Researcher: What surface does this antibody Fv cover?

Modeller: A patch of a bacterial Trm112 family protein, made mostly of loops, with contributions from helices and strands. All structures and binding outcomes here are computed from modelled interfaces, not measured.

Researcher: The target sequence is: MVDAELLEILVCPEDKTPVTLASAETLAALNARIAAGDVKTRGGAAVAEPVTEGLVRADGKYLYPVREDIPVMLIDEAIPVG

The starting Fv is: VH: QVQLQESGPGLVKPSETLSLTCTVSGFLSSLNFEHWVRQAPGKGLEWLGVINVEGYAKYNTPFTSRLTISVDTSKNQFSLKLSSVTAADTAVYYCARDHGTLFEHWGQGTLVTVSS VL: EIVLTQSPDFQSVTPKEKVTITCRASQSVRKFLHWYQQKPDQSPKLLIKHISTLLSGIPSRFSGSGSGTDFTLTINSLEAEDAATYYCQQGYDYLWTFGQGTKLEIK

Co-folded model of the target and the binder:
């Protein structure tokens, strides 16, 4: 789980706007799309595995996955969610 | 219902630039990417490249030096420019919109002939 | 890069026969393998998504199967209207790749 102190300083690497923890509802909707095979990252990689934790950009359009408690803050790894 | 329509010159001279535009009848979305695919006469489908609504483009490897794809969100259009064309670039050019890892919507295609 | 190889390149078939077209990927594409039908002078049409899911309006005589690297499109009881070229396509990696196509003609 991403540390609350870290969350206060994290921003989207593209537009520098804040990110927040994805809600359970956001993750459930994303994971349904992943199970359906309907998700690619912005860099074009298919997303084959569920996302258990993610950070959503302030405008709600992109999610940065968190893996092993480490946020993947790379533009090409961001997942369109909104 | 999403519809895509290719437009542009049907004849291009060798060594010049092939330029096409695709108009999307809906809006451009961050959830879908826009593609160009071509088919030489009697040949198979060849993926050329993709662009998203924010202008991030990826190209098939053989085309990285000659191909530019761009997007104009104010007009719901995306475009292809292929430089230094030869007869080998004669093909039907399709625009297409993806859904995840597949192509859900296709334009009608436009034949471009490279000839003097 | 991922290469998709279809077999056969061409097949002349009799109506009502069962037709099988294969697609082999050079690396696993997981479930991200799709089939298209293209008739002369027409755009490709998505037929089957994610190995085996038929699109709305596609006749039940079409089916898909396979996993990972080996995939099959089957047409049970071929109809004359099924004369077309069939393509497999993968979208697993950052590229989008088509097989070379399989042309079916009715005889």
């Amino acid at each position: 789980m991403v540390d609350a102190e870290l969350l206060e300083i994290l921003v989207c690497p593209e537009d520098k706007t804040p990110v927040t923890l994805a809600s359970a509802e956001t993750l459930a909707a994303l994971n349904a799309r992943i199970a359906a095979g309907d998700v690619k990252t912005r860099g074009g990689a298919a997303v084959a595995e569920p996302v258990t934790e993610g950070l959503v950009r302030a405008d709600g359009k992109y999610l940065y996955p968190v893996r092993e408690d480490i946020p993947v803050m790379l533009i090409d790894e961001a997942i369109p969610v909104g | 219902q999403v519809q895509l329509q290719e437009s542009g010159p049907g004849l291009v001279k060798p060594s010049e630039t092939l330029s096409l535009t695709c108009t999307v009848s809906g809006f451009l979305s961050s959830l879908n990417f826009e593609h160009w695919v071509r088919q030489a006469p009697g040949k198979g489908l060849e993926w050329l490249g993709v662009i998203n609504v924010e202008g991030y483009a990826k190209y098939n490897t053989p085309f990285t030096s000659r191909l530019t794809i761009s997007v104009d969100t104010s007009k719901n259009q995306f475009s292809l420019k292929l430089s230094s064309v030869t007869a080998a670039d004669t093909a039907v050019y399709y625009c297409a919109r993806d859904h995840g890892t597949l192509f859900e919507h296709w334009g009608q295609g436009t034949l471009v002939t490279v000839s003097s | 890069e991922i290469v998709l190889t279809q077999s056969p390149d061409f097949q002349s078939v009799t109506p009502k026969e069962k037709v099988t077209i294969t697609c082999r990927a050079s690396q696993s594409v997981r479930k991200f393998l799709h089939w298209y039908q293209q008739k002369p002078d027409q755009s490709p049409k998505l037929l089957i998504k994610h190995i085996s899911t038929l699109l709305s309006g596609i006749p039940s005589r079409f089916s898909g199967s396979g996993s990972g690297t080996d995939f099959t499109l089957t047409i049970n009881s071929l109809e004359a209207e099924d004369a077309a070229t069939y393509y497999c396509q993968q979208g697993y990696d950052y590229l989008w790749t088509f097989g070379q196509g399989t042309k079916l003609e009715i005889k």

Modeller: Numbering is sequential along each chain, with no antibody scheme. Binder residues are marked VH or VL; unmarked residues are the target's. Each trial is compared with the template, the best design so far.

Researcher: VH Y56, in CDR-H2, lies against R42 and I75. Is binding diminished in the VH Y56->Q variant?

Modeller: Yes, predicted binding is greatly diminished, and the template stays. No reliable pose emerges, so I can only infer that glutamine cannot replace the ring's broad packing surface.

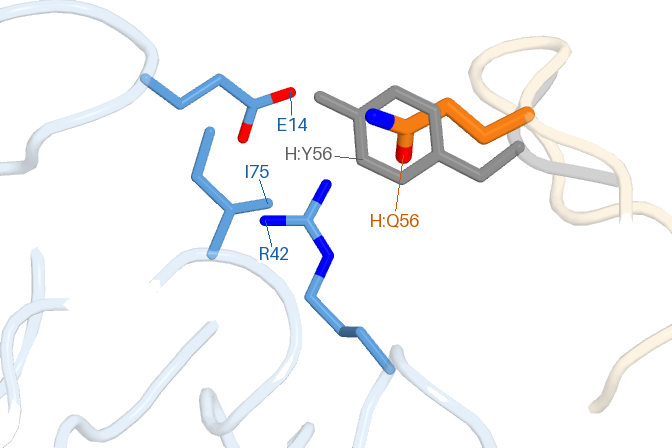
VH Y56->Q laid onto the template's pose near E14, R42 and I75, with the old side chain gray, the new orange and target residues blue. Here and below, any dashes link polar atoms that lie close in one sampled model; the text counts only contacts that most of the models share.

Researcher: VL Y94, in CDR-L3, rests on G44. Is VL Y94->S likely to strengthen binding?

Modeller: Yes, likely, and it enters the template. Serine grazes K40, G43, G44 and A45, and the VL L95 backbone gains a hydrogen bond to K40, although VH K58 loses G43 and its salt bridge with D76. A smaller residue may let the two loops settle together.

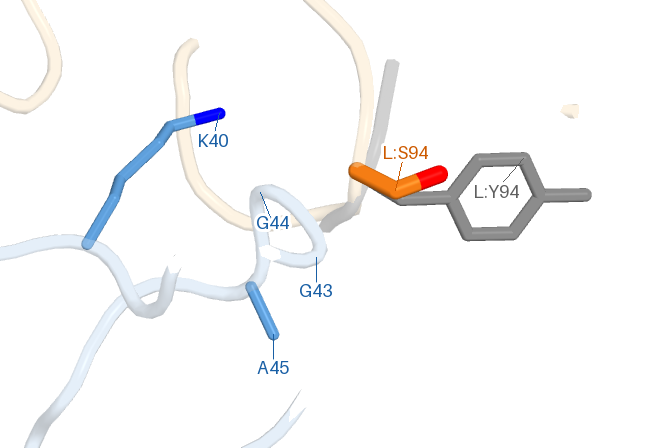
VL Y94->S with K40, G43, G44 and A45.

Researcher: VH Y56 now hydrogen-bonds to D76, and the VL G91 backbone to K40. Is VH Y56->K/VL G91->W likely to harm binding?

Modeller: Yes, likely very harmful, so neither is kept. The pose is uncertain. Losing the tyrosine or crowding K40 with tryptophan could be responsible, but this trial cannot separate them.

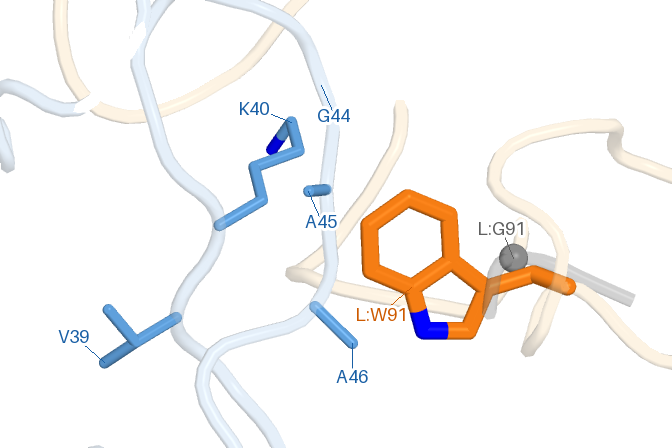
VL G91->W with V39, K40, G44, A45 and A46.

Researcher: VH S30, in CDR-H1, touches K61 and hydrogen-bonds to the G82 backbone; VH F103, in CDR-H3, has no lasting target contact. Is binding diminished with VH S30->G/VH F103->L?

Modeller: No, it is predicted to be enhanced, and both carry forward. Glycine only brushes P80, and leucine makes no steady contact. Around K40, VH D98 gains a salt bridge and VH F33 gains packing, while VH T101, VL G91 and VL D93 let go. VH K58 also regains its bridge to D76. The benefit seems indirect, and neither substitution can be credited alone.

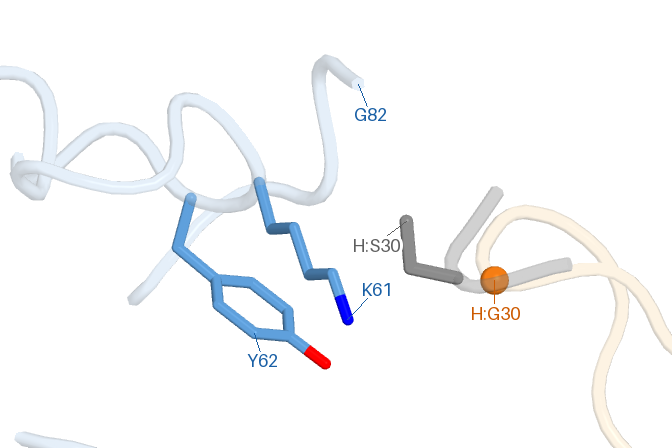
VH S30->G with K61, Y62 and G82.

Researcher: VH N52, in CDR-H2, hydrogen-bonds to Y62. Is VH N52->D likely to strengthen binding?

Modeller: Yes, likely, and it joins the template. Aspartate takes over the R42 salt bridge from VH E54, which now leans on that arginine and loses its hydrogen bond to Y62. Position 52 may be the better place for an acid to meet R42.

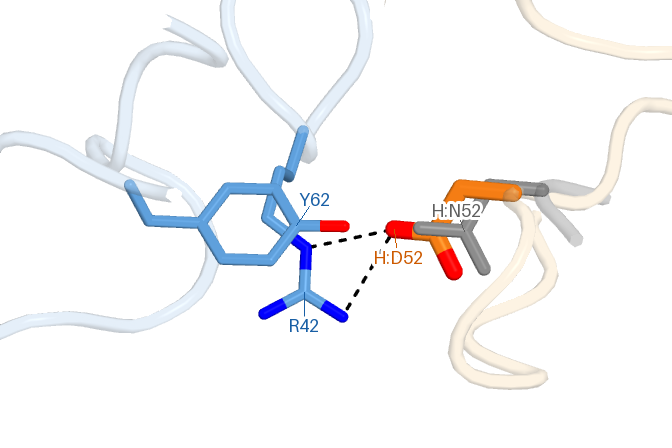
VH N52->D with R42 and Y62.

Researcher: VH L31, in CDR-H1, sits against P80 and V81. Is VH L31->E likely to be harmful?

Modeller: No, likely neutral, leaving the template unchanged. Glutamate pairs with R33, but the hydrophobic packing goes, as does the bridge from VH E54 to K61. Gains and losses may cancel.

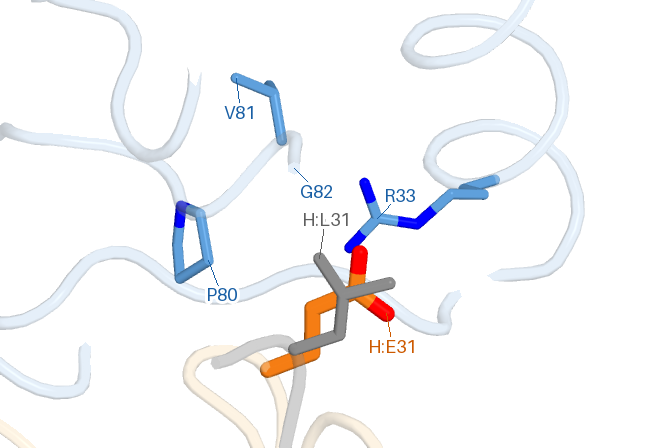
VH L31->E with R33, P80, V81 and G82.

Researcher: VH D98, in CDR-H3, forms a salt bridge with K40. Is binding diminished in the VH D98->I variant?

Modeller: Yes, diminished in the prediction, so aspartate stays. Isoleucine still touches K40, but presumably leaves its positive charge less well compensated.

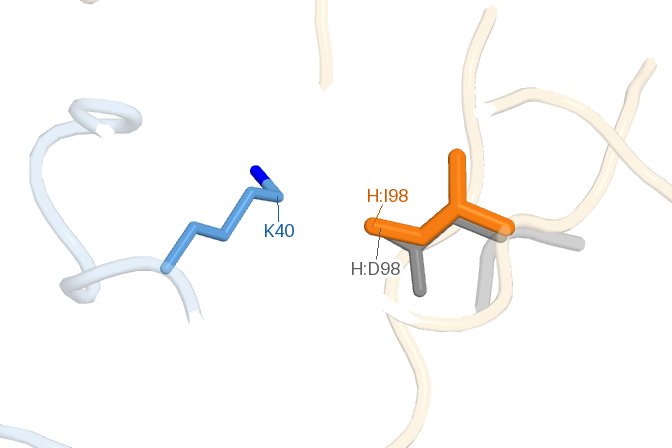
VH D98->I with K40.

Researcher: VL Y92, in CDR-L3, shares a backbone-to-backbone hydrogen bond with A46. Is VL Y92->F likely to strengthen binding?

Modeller: No, probably neutral, and it is not adopted. The main-chain bond persists, suggesting that the hydroxyl adds little.

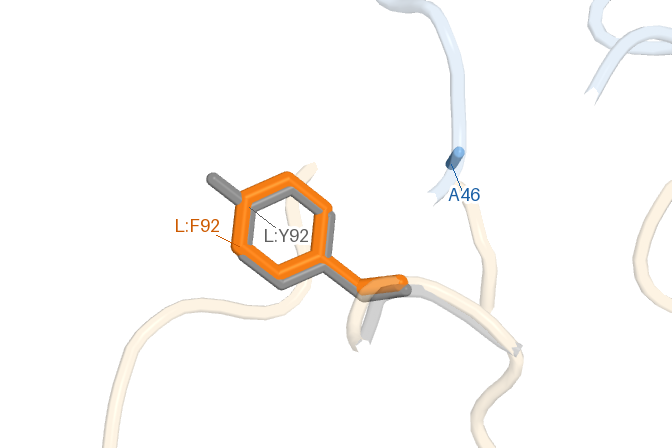
VL Y92->F with A46.

Researcher: VH G30 skims P80, and VL Y92 has that bond to A46. Is VH G30->D/VL Y92->F likely to be harmful?

Modeller: No, likely neutral; the template stands. Aspartate packs against K61 and forms a salt bridge with it, while phenylalanine keeps the backbone bond. The new charge pair may only repay the cost of shedding water.

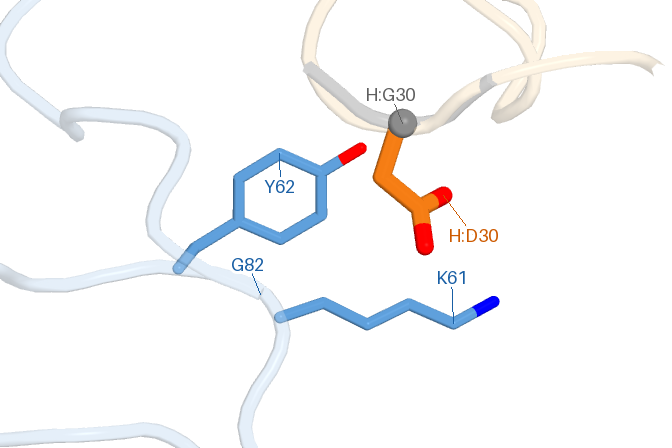
VH G30->D with K61, Y62 and G82.

Researcher: VH G100, in CDR-H3, lightly contacts D38, V39 and K40. Is binding diminished with VH G100->E?

Modeller: Yes, predicted binding falls sharply, so glycine stays. Glutamate bridges to R33, presses on D38 and V39, and hydrogen-bonds to K40 through its backbone. These added contacts do not explain the loss. Perhaps the loop needs glycine's flexibility, or an acid sits poorly beside D38.

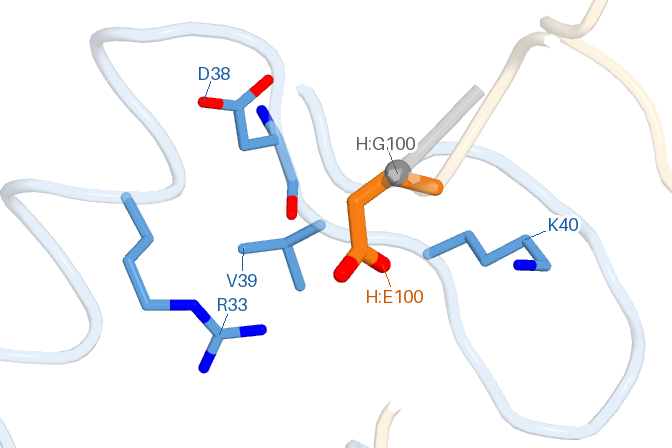
VH G100->E with R33, D38, V39 and K40.

Researcher: VL F32, in CDR-L1, covers G37, A46 and A48. Is VL F32->Y likely to strengthen binding?

Modeller: No, probably neutral, and phenylalanine remains. Tyrosine covers the same residues, so the shared ring appears to be what matters.

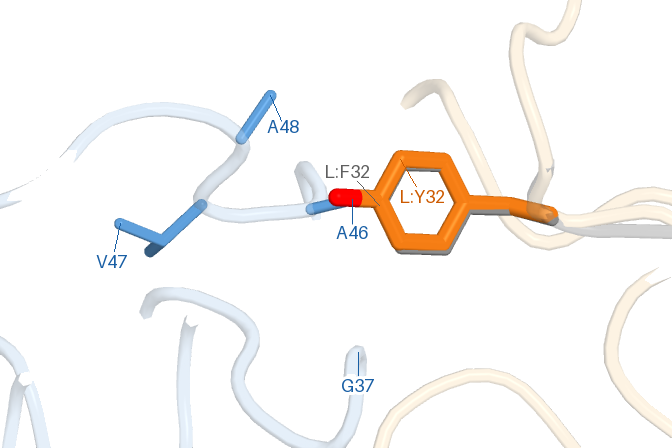
VL F32->Y with G37, A46, V47 and A48.

Researcher: VH V53, in CDR-H2, just reaches Y62. Is VH V53->I likely to be harmful?

Modeller: No, likely neutral, and it is not kept. Isoleucine makes equally faint contact, so the extra carbon seems to find nothing useful. VH E54 loses its K61 bridge at no evident cost.

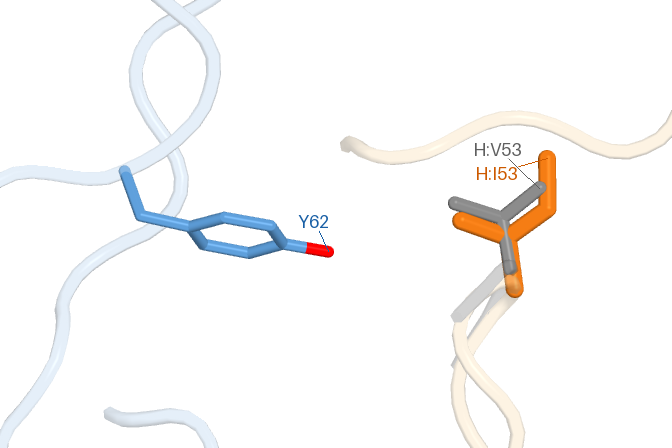
VH V53->I with Y62.

Researcher: With VH L31 against P80 and V81, and VH V53 grazing Y62, is binding diminished by VH L31->T/VH V53->I?

Modeller: No, it is predicted to be undiminished; the template holds. Threonine keeps P80 but loses V81, and isoleucine still grazes Y62. The V81 contact looks dispensable.

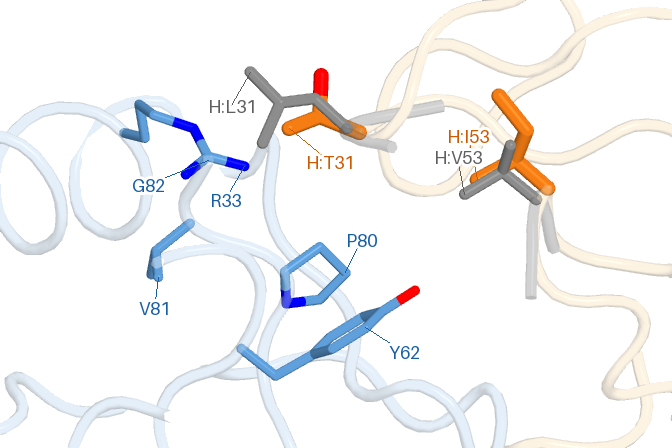
VH L31->T/VH V53->I with R33, Y62, P80, V81 and G82.

Researcher: Returning to the ring over G37, A46 and A48, is VL F32->L likely to strengthen binding?

Modeller: No, it probably weakens it, so the ring stays. Leucine reaches only G37, and VH T101 loses A46. These small target residues likely form a shallow surface that a flat ring covers better than a branched chain.

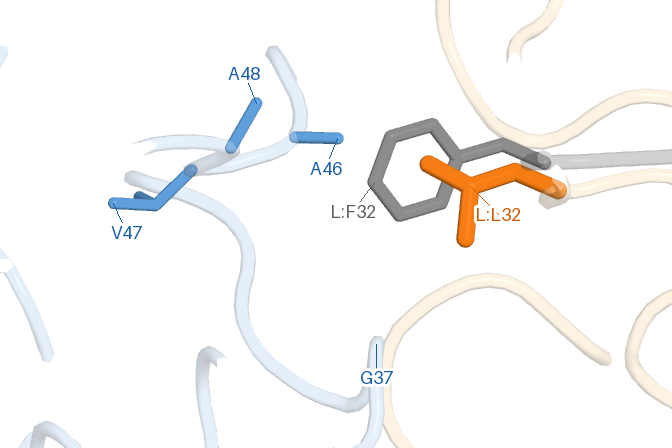
VL F32->L with G37, A46, V47 and A48.

Researcher: VH H99, in CDR-H3, rests against D38 and hydrogen-bonds to it. Is VH H99->Y likely to be harmful?

Modeller: No, likely neutral, and histidine remains. Tyrosine hardly contacts D38, which suggests that the hydrogen bond contributes little overall.

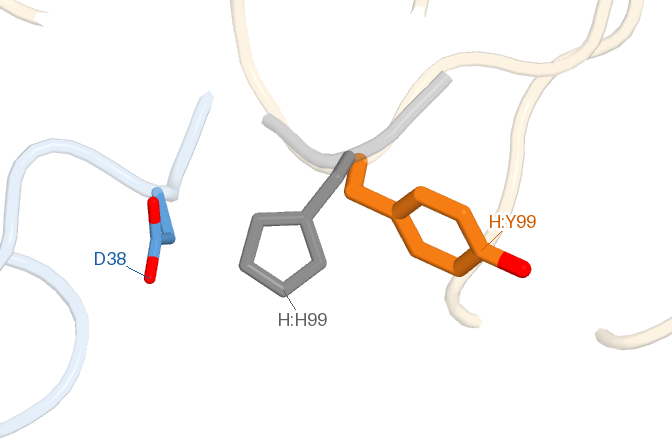
VH H99->Y with D38.

Researcher: VH D52 pairs with R42. Is binding diminished in the VH D52->E variant?

Modeller: No, it is computed to be undiminished, and the template keeps aspartate. Glutamate retains the salt bridge and hydrogen-bonds to Y62, while VH E54 slips off R42 and nears the like-charged D59. Charge seems to matter more than length here.

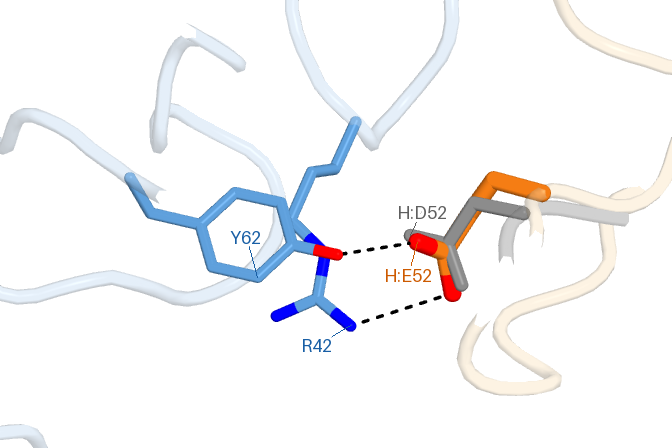
VH D52->E with R42 and Y62.

Researcher: VL R30, in CDR-L1, forms a salt bridge with E49. Is VL R30->K likely to strengthen binding?

Modeller: No, probably neutral, so arginine stays. Lysine merely brushes A48 and E49, implying that the lost bridge is worth little.

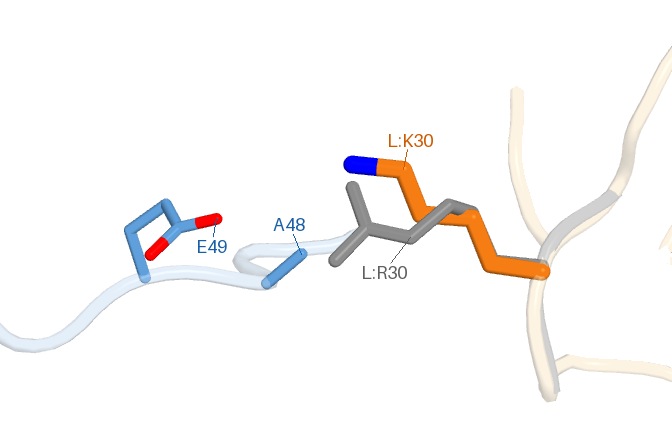
VL R30->K with A48 and E49.

Researcher: Which design ranks best overall?

Modeller: The one carrying VH S30->G/VH N52->D/VH F103->L/VL Y94->S. It is predicted to bind far better than the start, with a confidently modelled interface. Its sequence is: VH: QVQLQESGPGLVKPSETLSLTCTVSGFLSGLNFEHWVRQAPGKGLEWLGVIDVEGYAKYNTPFTSRLTISVDTSKNQFSLKLSSVTAADTAVYYCARDHGTLLEHWGQGTLVTVSS VL: EIVLTQSPDFQSVTPKEKVTITCRASQSVRKFLHWYQQKPDQSPKLLIKHISTLLSGIPSRFSGSGSGTDFTLTINSLEAEDAATYYCQQGYDSLWTFGQGTKLEIK

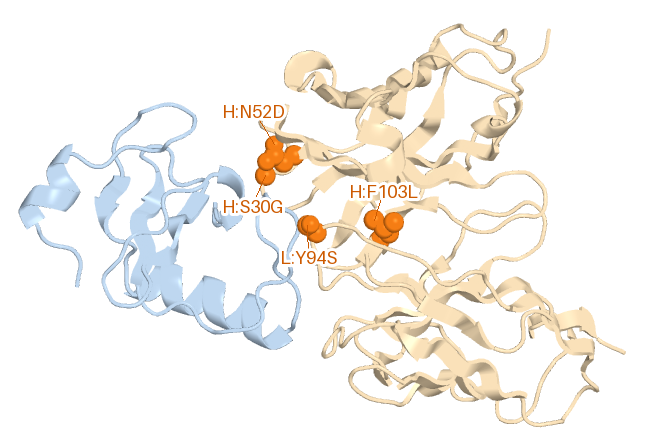
The whole complex, target pale blue and binder pale orange, with side chains that differ from the start as orange spheres.

Researcher: What does this target want from a binder?

Modeller: The predictions favor acids facing the basic residues of its loop: aspartate at VH 98 for K40, and aspartate or glutamate at VH 52 for R42. They also favor tyrosine at VH 56 against R42, I75 and D76, and phenylalanine or tyrosine at VL 32 over G37, A46 and A48. Small residues suit the close approaches, with serine at VL 94 and glycine at VH 100. VH G30 and VH L103 are supported only as a pair.

VH 31, VH 53, VH 99, VL 30 and VL 92 tolerate the substitutions tried. The predictions argue against removing either key ring, making VH 98 hydrophobic or putting glutamate at VH 100. A new salt bridge alone is no guide, since the variants adding one to R33, or from VH 30 to K61, show no predicted gain.